The target was a bacterial rRNA methyltransferase, an enzyme that adds methyl groups to ribosomal RNA. Its binding site combined a largely hydrophobic helical surface with a more polar neighbouring helix and adjoining loops.

Target sequence: MTIMSYYGIGIYSSKTKHNLGTLWRSAFIYGASFIFLINSRYSMQASDTLKSVKHIPLFHYDNFDDFYNNLPYGAQLIGVELSLNAFPIKEFSHPKIAIYLLGSEDNGLSNEIISKCHQTIILPGEKSLNVSVAGSIVMFDRINKFQKEIRNF

The starting design was an 83-residue helical minibinder: SWMRDFLRQLIRVAKERGDYESAFILREFLAELDLGPLDELQRQGVRHIMAVIQEKYEQNGDFEQAVEALLELQEYIRYLKNQ

This is the structural model for those sequences.
């Protein structure tokens, strides 16, 4: 018996559906259990690939408090942002149950949201990285460290 | 490979823009791009990340963002090789 491990990844206040669509496809490839949006007014279905939608669910949360109060039991919330207390991703040890939270490209994650994250990781040059690129790097880093296989398309 | 072709494309764009710094950076990446030392999972992951970078560049045309992402990927490949 192995201890259950899984993760979700999502975007706070996304401005573009293309970024979510790209992230959703990567999330499927890297074996995420779900993808989520916080504080977004998009209907996401128009730009997504049908295969990604069919294989992992997308959850919508109206605001950060709604999301935070509904975190899965035992999950650690991990912010991906520039922060004084962030760990470099190369040295980061991913928890067994992880929820990765990406900020918008324009505003990132607020200090209030960061303060509620259990951990925060930093990617060099993050403020200039596309959110779906940043997400793919984080997800691959998890898979490489857990040595899980990448799903096929 | 398509990865080398994408780097060559961006090198051409850098030269057309007069951005000699980016052209130099991209030429260094092209010259050291060798995934042979990586295992198959790592090679697949690197290929996918570069495919995401290419997709976003095709969607938004943001050359500077593409170069920054490629720099990050280059550093991550170096990290993978030294594990």
């Amino acid at each position: 018996m192995t201890i259950m491990s899984y993760y979700g990844i999502g975007i706070y206040s996304s401005k573009t559906k293309h970024n979510l669509g790209t992230l959703w496809r990567s999330a499927f490839i890297y074996g995420a259990s779900f993808i989520f949006l916080i504080n977004s007014r998009y209907s996401m279905q128009a730009s997504d690939t049908l295969k990604s939608v069919k294989h992992i669910p997308l959850f919508h949360y109206d605001n950060f408090d709604d999301f935070y109060n509904n975190l899965p039991y035992g999950a650690q919330l991990i912010g991906v942002e520039l922060s004084l207390n962030a760990f470099p991703i190369k040295e980061f040890s991913h928890p067994k149950i992880a929820i990765y939270l990406l900020g918008s490209e324009d505003n990132g994650l607020s200090n209030e949201i960061i303060s509620k994250c259990h951990q925060t990781i930093i990617l060099p040059g993050e403020k200039s990285l596309n959110v779906s690129v940043a997400g793919s790097i984080v997800m691959f880093d998890r898979i490489n460290k857990f040595q899980k296989e990448i799903r096929n398309f | 490979s398509w990865m080398r072709d994408f780097l060559r494309q961006l090198i051409r764009v850098a030269k057309e823009r007069g951005d000699y710094e980016s052209a130099f950076i991209l030429r260094e990446f092209l010259a050291e791009l060798d995934l042979g030392p990586l295992d198959e999972l790592q090679r697949q992951g690197v290929r996918h990340i570069m495919a995401v970078i290419q997709e976003k560049y095709e969607q938004n045309g943001d050359f500077e963002q593409a170069v920054e992402a490629l720099l990050e990927l280059q550093e991550y490949i170096r990290y993978l090789k030294n594990q």

Binder helices 3 and 4 lay against the target helix bearing V133, I137 and F140. Helix 3 also reached the target helix containing H18 and T22, while helix 4 ran beside the target loop from P124 to N130. All structures and outcomes described here came from computation, and none from experiment. Each mutant was made from the best design so far, called the template, and compared with it.

## Mutant 1: G45A and K56L

The G45A and K56L mutant underperformed the template in silico by a wide margin. Alanine packed against target F140, but the backbone hydrogen bond from position 45 to target Y30 disappeared. Leucine kept contact with target N130 while losing the lysine's hydrogen bonds to H18, N19 and T22. Binder L41, I49 and V52 also lost packing, suggesting that helix 3 sat less snugly.

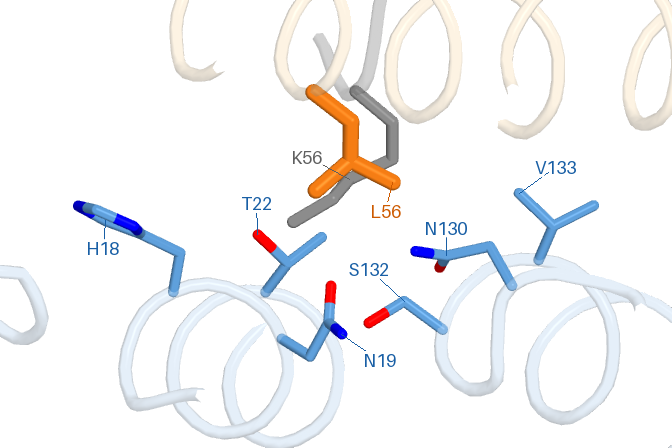
K56L beside target H18, N19, T22 and N130, with the old side chain in gray, the new one in orange and target residues in blue. The close-ups each come from a single predicted structure, whose polar contacts are dashed; a bond that most other predictions lack is treated as absent in the text.

## Mutant 2: E55S and K56L

Pairing E55S with K56L left performance in silico about unchanged. Serine gave up the glutamate's hydrogen bond to target T22 and salt bridge to R25. L56 packed against target T22 and N130, and binder A69 gained contact with target V133. Since K56L was tolerated here, G45A became the likelier cause of the previous result, although it was never tested alone. The template was retained.

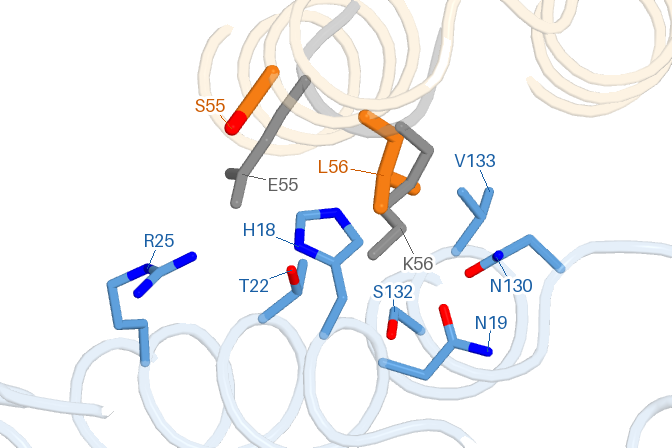
K56L and E55S with target H18, N19, T22, R25 and N130.

## Mutant 3: V52N and Y76K

With V52N and Y76K, the binder greatly underperformed in silico, and no reliable bound arrangement emerged. V52 had rested against target T22 and V133, while Y76 had packed against target F140 and D141 and hydrogen-bonded to the latter. Both mutations replaced a good packing surface with a more polar group, a plausible cost that could not be apportioned between them.

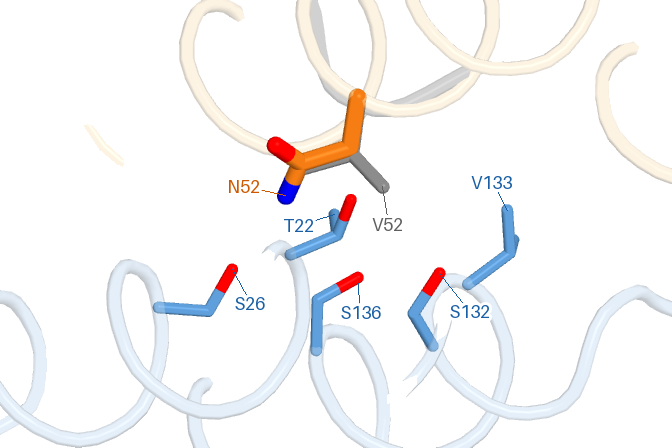
V52N laid onto the template's pose, near target T22, S26 and V133.

## Mutant 4: V52L and E68L

V52L together with E68L underperformed in silico. L52 kept the valine's target partners, T22 and V133, and L68 packed against target K127 where glutamate had only grazed the loop. Binder Q65 gained a hydrogen bond to the target N130 backbone. However, binder G45 and E55 lost their hydrogen bonds to target Y30 and T22, and binder Q42 stopped packing against target F140. The larger residue at 52 may have nudged helix 3 aside.

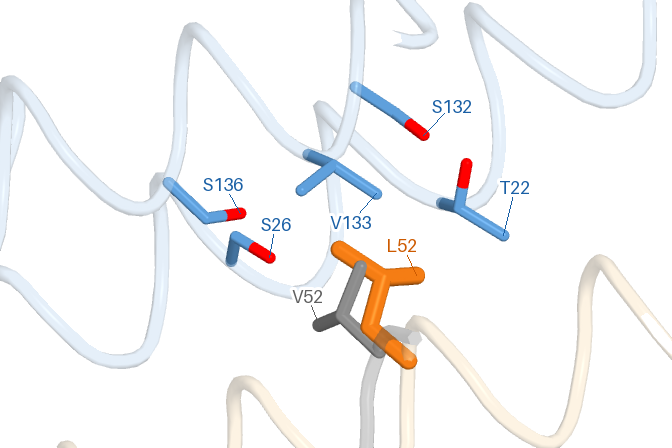
V52L among target T22, S26, S132, V133 and S136.

## Mutant 5: A69D

The single mutation A69D outperformed the template in silico and was carried forward. Alanine had scarcely reached target L129 and V133, whereas aspartate packed against V133 and hydrogen-bonded to the backbone of target N130. A short carboxylate side chain is well suited to accepting a bond from an exposed loop amide. Binder Y76 also gained contact with target I137. These gains apparently outweighed the loss of binder G45's bond to target Y30 and binder I49's contact with target F140.

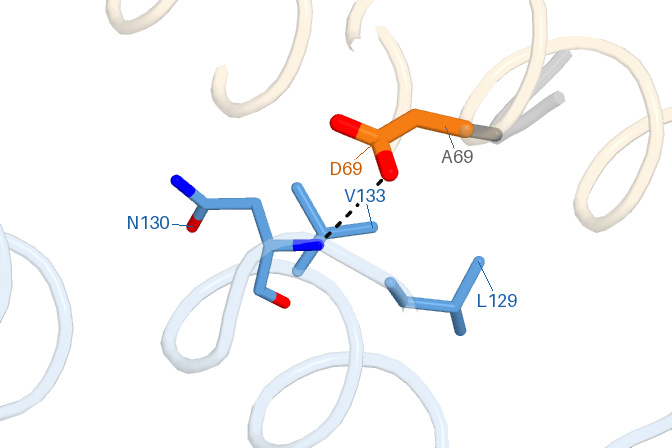
A69D beside target L129, N130 and V133.

## Mutant 6: E75D and L80K

Combining E75D and L80K produced a mutant that underperformed heavily in silico and could not be placed confidently on the target. E75 had made no lasting contact, but L80 had packed against target F140. A charged lysine beside that aromatic ring was therefore the more likely liability, although aspartate also favors helices less than glutamate does.

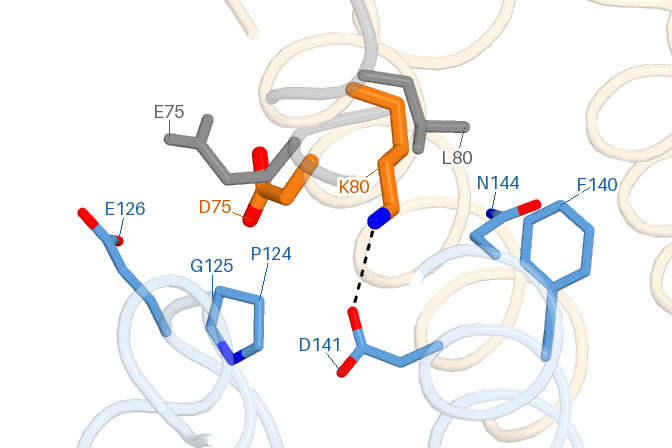
L80K and E75D with target P124, F140, D141 and N144.

## Mutant 7: Y79R and L80E

The Y79R and L80E pair underperformed severely in silico, leaving the binding geometry uncertain. In the template, Y79 had packed against target K90 and hydrogen-bonded to its backbone, and L80 had met target F140. Charges of either sign at position 80 had now accompanied a large decline, consistent with a need for nonpolar contact, though neither was tested alone.

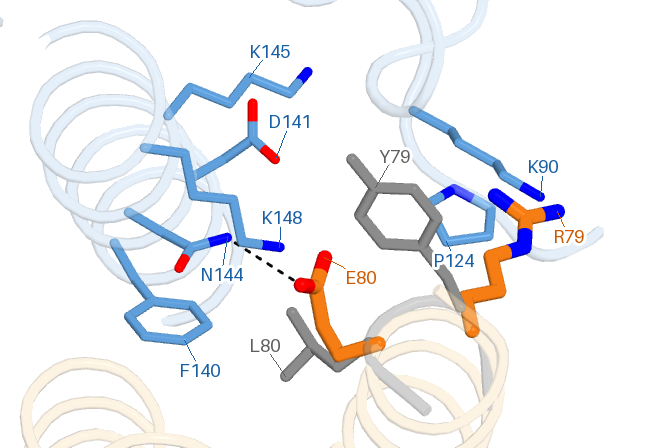
Y79R and L80E near target K90, F140, N144 and K145.

## Mutant 8: L41R and V52E

In silico, the mutant carrying L41R and V52E far underperformed the template, and it yielded no dependable complex. L41 had nestled among target F140, I143, Q147 and I150, and V52 against target T22 and V133. Burying a charge requires stripping away its water, a penalty that could have applied at either position.

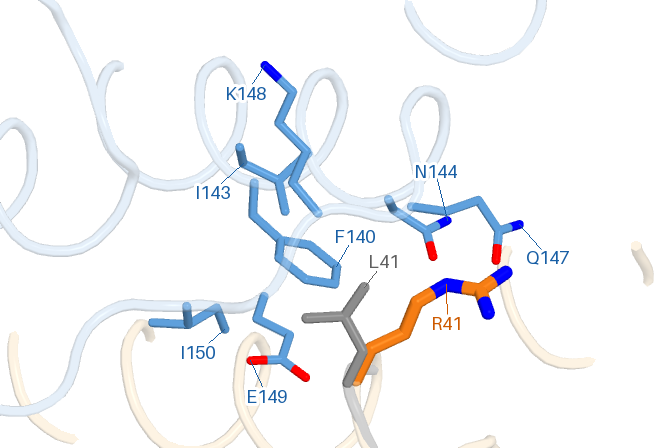
L41R laid onto the template's pose, with target F140, I143, Q147 and I150.

## Mutant 9: L41Y

L41Y alone underperformed sharply in silico. Tyrosine merely brushed target F140 and lost the leucine's packing against I143, Q147 and I150. New contacts from binder I49 to target F140 and from binder E72 to target L123 did not compensate. This patch appeared to select for shape, accommodating a branched aliphatic side chain better than a long, rigid phenol.

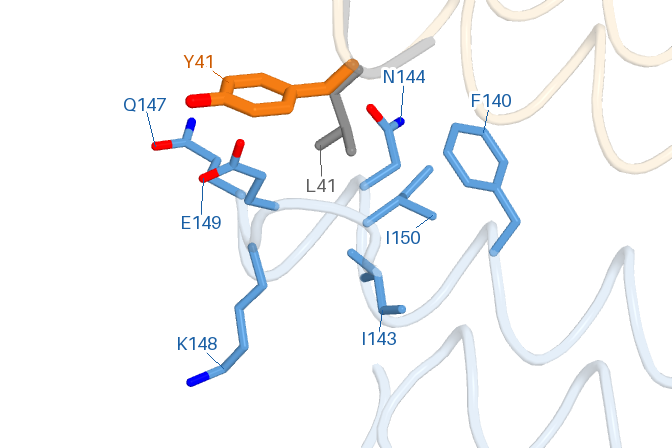
L41Y beside target F140, I143, Q147 and I150.

## Mutant 10: Q42D and L80F

Introducing Q42D and L80F made the binder underperform greatly in silico, with no convincing placement on the target. Q42 and L80 had both packed against target F140, and Q42 had also hydrogen-bonded to target N144. Aspartate may have been too short to preserve that bond, or phenylalanine too bulky for the leucine's place.

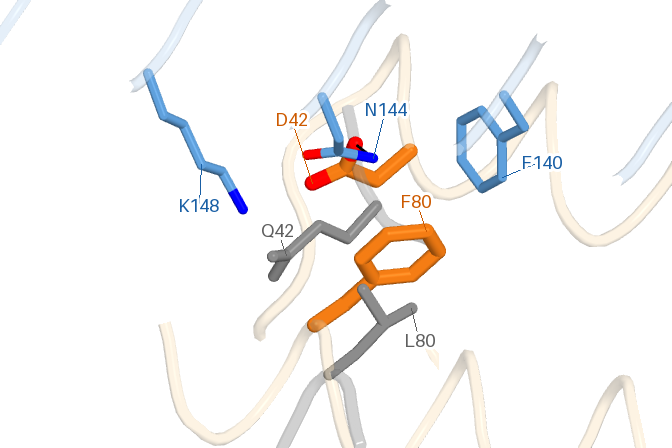
Q42D and L80F with target F140, N144 and K148.

## Mutant 11: Y79Q

Y79Q roughly matched the template in silico and was not adopted. Glutamine still packed against target K90 but lacked the tyrosine's hydrogen bond to its backbone, while binder E72 gained contact with target L123. Neither the aromatic ring nor that bond seemed essential.

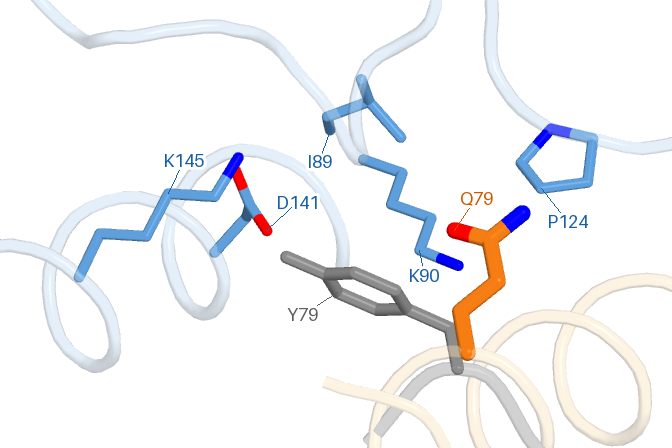
Y79Q near target I89, K90, D141 and K145.

## Mutant 12: I53E and Y79W

The I53E and Y79W mutant underperformed by a large margin in silico, and its bound position was unresolved. I53 had packed against target V133, and Y79 had packed against and hydrogen-bonded to target K90. Glutamate may have fitted poorly near V133, or tryptophan may have crowded K90, but the contacts could not settle the cause.

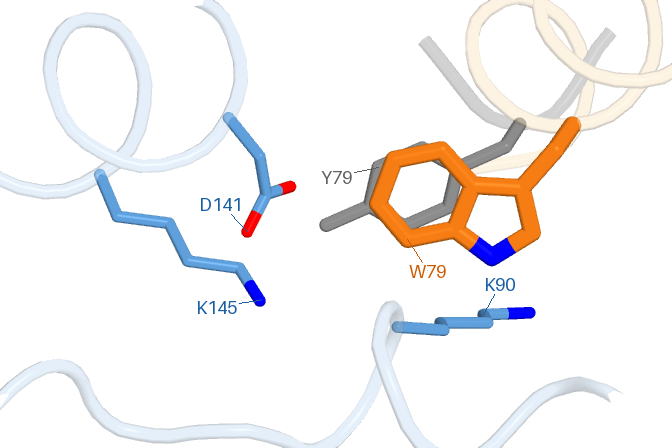
Y79W with target K90, D141 and K145.

## Mutant 13: I49Y and I53Y

With I49Y and I53Y, the design underperformed drastically in silico and had no well-defined binding mode. I49 had lain against target S136 and I137, and I53 against target V133. Closely packed helices leave little spare room, so one or both tyrosine rings probably held the surfaces apart.

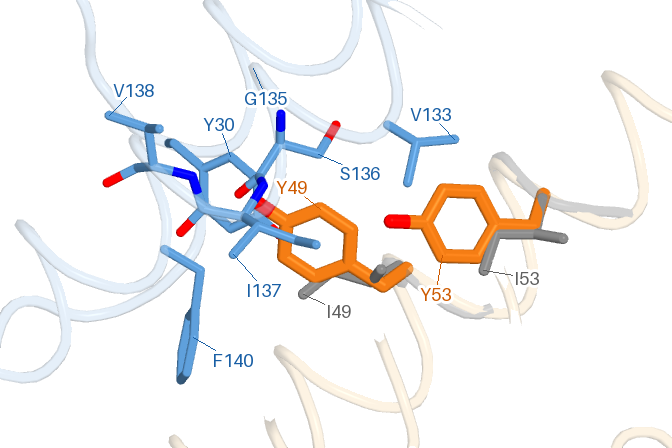
I49Y and I53Y laid onto the template's pose, facing target V133, S136, I137 and F140.

## Mutant 14: D69L and E72K

D69L combined with E72K strongly underperformed in silico, giving no trustworthy model of the complex. Leucine could not reproduce the aspartate's hydrogen bond to the target N130 backbone. E72 had packed against target P124 and L129 and bonded to the G125 backbone, and lysine reversed its charge. Either mutation could have disturbed recognition of the loop.

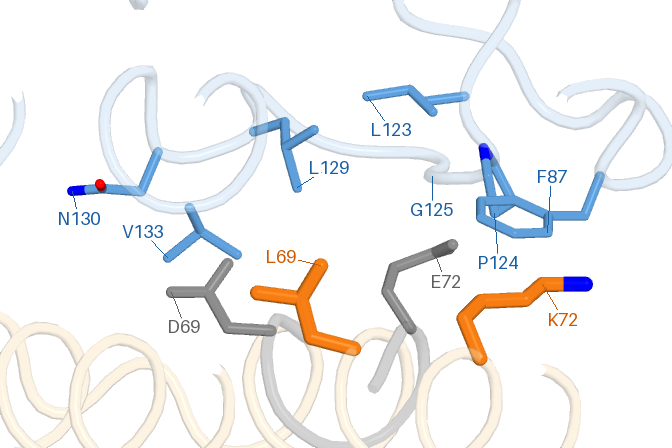
E72K and D69L beside target P124, G125, L129, N130 and V133.

## Mutant 15: L10M and K56N

The mutant bearing L10M and K56N outperformed the template in silico, and both mutations were kept. Lysine had hydrogen-bonded to target N19, T22 and the H18 backbone; asparagine bonded instead to H18, N130 and S132. Binder E55 exchanged its bond to target T22 for packing against H18. A compact amide, able both to donate and to accept hydrogen bonds, plausibly suited this polar junction. Position 10, in binder helix 1, had no stable target contact before or after, though an indirect contribution remained possible.

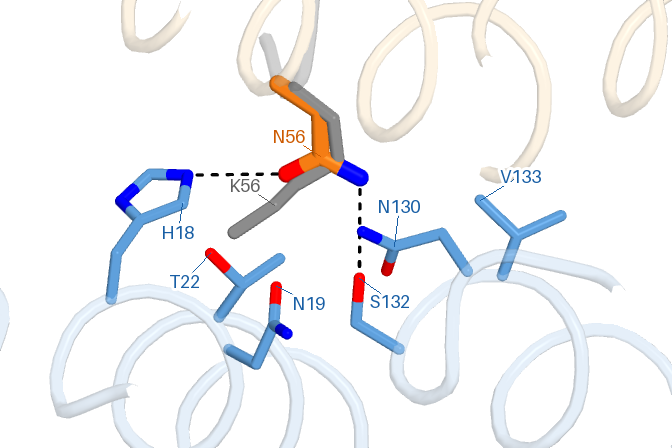
K56N among target H18, N19, T22, N130 and S132.

## Mutant 16: E68R and E72A

Together, E68R and E72A outperformed the template in silico and were carried forward. Arginine preserved the packing against target K127 and added a hydrogen bond to the S128 backbone, as suits a long side chain rich in donors. Alanine retained contact with target L129 but gave up L123 and P124. The new bond, or reduced crowding of negative charge around binder D69, may have helped; neither mutation was isolated.

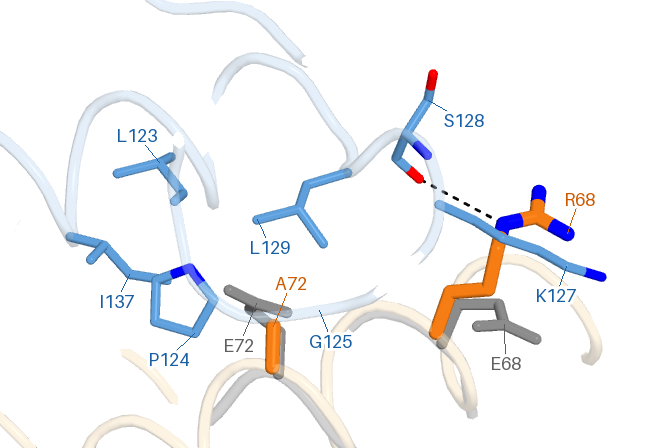
E72A and E68R with target L123, P124, K127, S128 and L129.

## Mutant 17: I53D and Y79D

I53D with Y79D performed on a par with the template in silico, so the template stood. D53 only skimmed target V133, against which isoleucine had packed, while D79 maintained contact with target K90. This tolerance argued against charge alone at position 53 explaining mutant 12, although the template had changed in between.

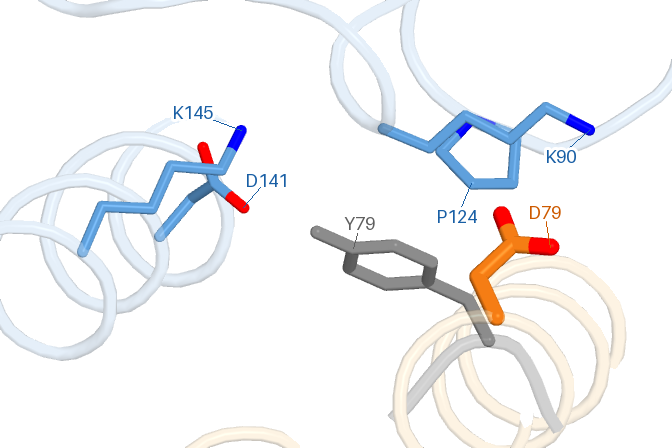
Y79D near target K90, P124, D141 and K145.

## The final design

The best design was mutant 16, which carried L10M, K56N, E68R, A69D and E72A and far outperformed the starting design in silico.

Final sequence: SWMRDFLRQMIRVAKERGDYESAFILREFLAELDLGPLDELQRQGVRHIMAVIQENYEQNGDFEQAVRDLLALQEYIRYLKNQ

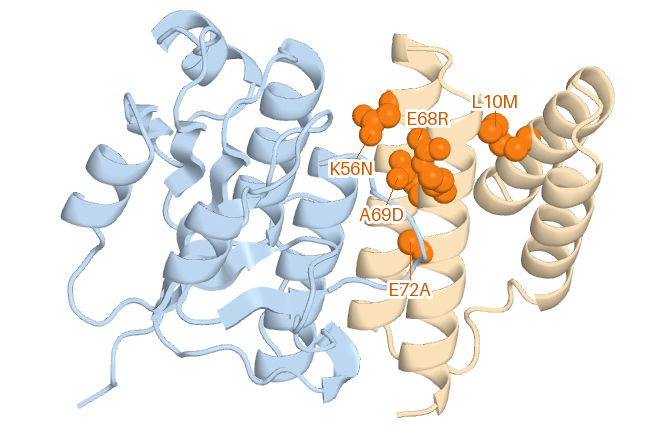
The whole final complex, with the target in pale blue, the binder in pale orange and side chains that differ from the start as orange spheres.

## What the target wanted from a binder

The predictions favored a closely fitted nonpolar centre. Binder L41 packed against target F140, I143 and I150, binder I49 against target S136 and I137, binder V52 against target T22 and V133, and binder L80 against target F140. Binder Q42 and Y76 combined packing against F140 with hydrogen bonds to target N144 and D141, respectively. Evidence was most direct for leucine at position 41, since the others were varied only in pairs.

Around this centre, predicted binding was best with side chains that could hydrogen-bond to the target loop and its neighbours. Aspartate at binder position 69 engaged the target N130 backbone and helped on its own. Asparagine at 56 linked target H18, N130 and S132, and arginine at 68, accompanied by alanine at 72, reached the target S128 backbone. Binder positions 53, 55 and 79 tolerated some smaller polar residues.

The predictions disfavored tyrosine at binder position 41. With the caution due to paired mutations, they also argued against adding bulk at 45, 49, 52 or 53, placing polar or charged side chains at 41, 52 or 80, and replacing Q42, D69 or Y76.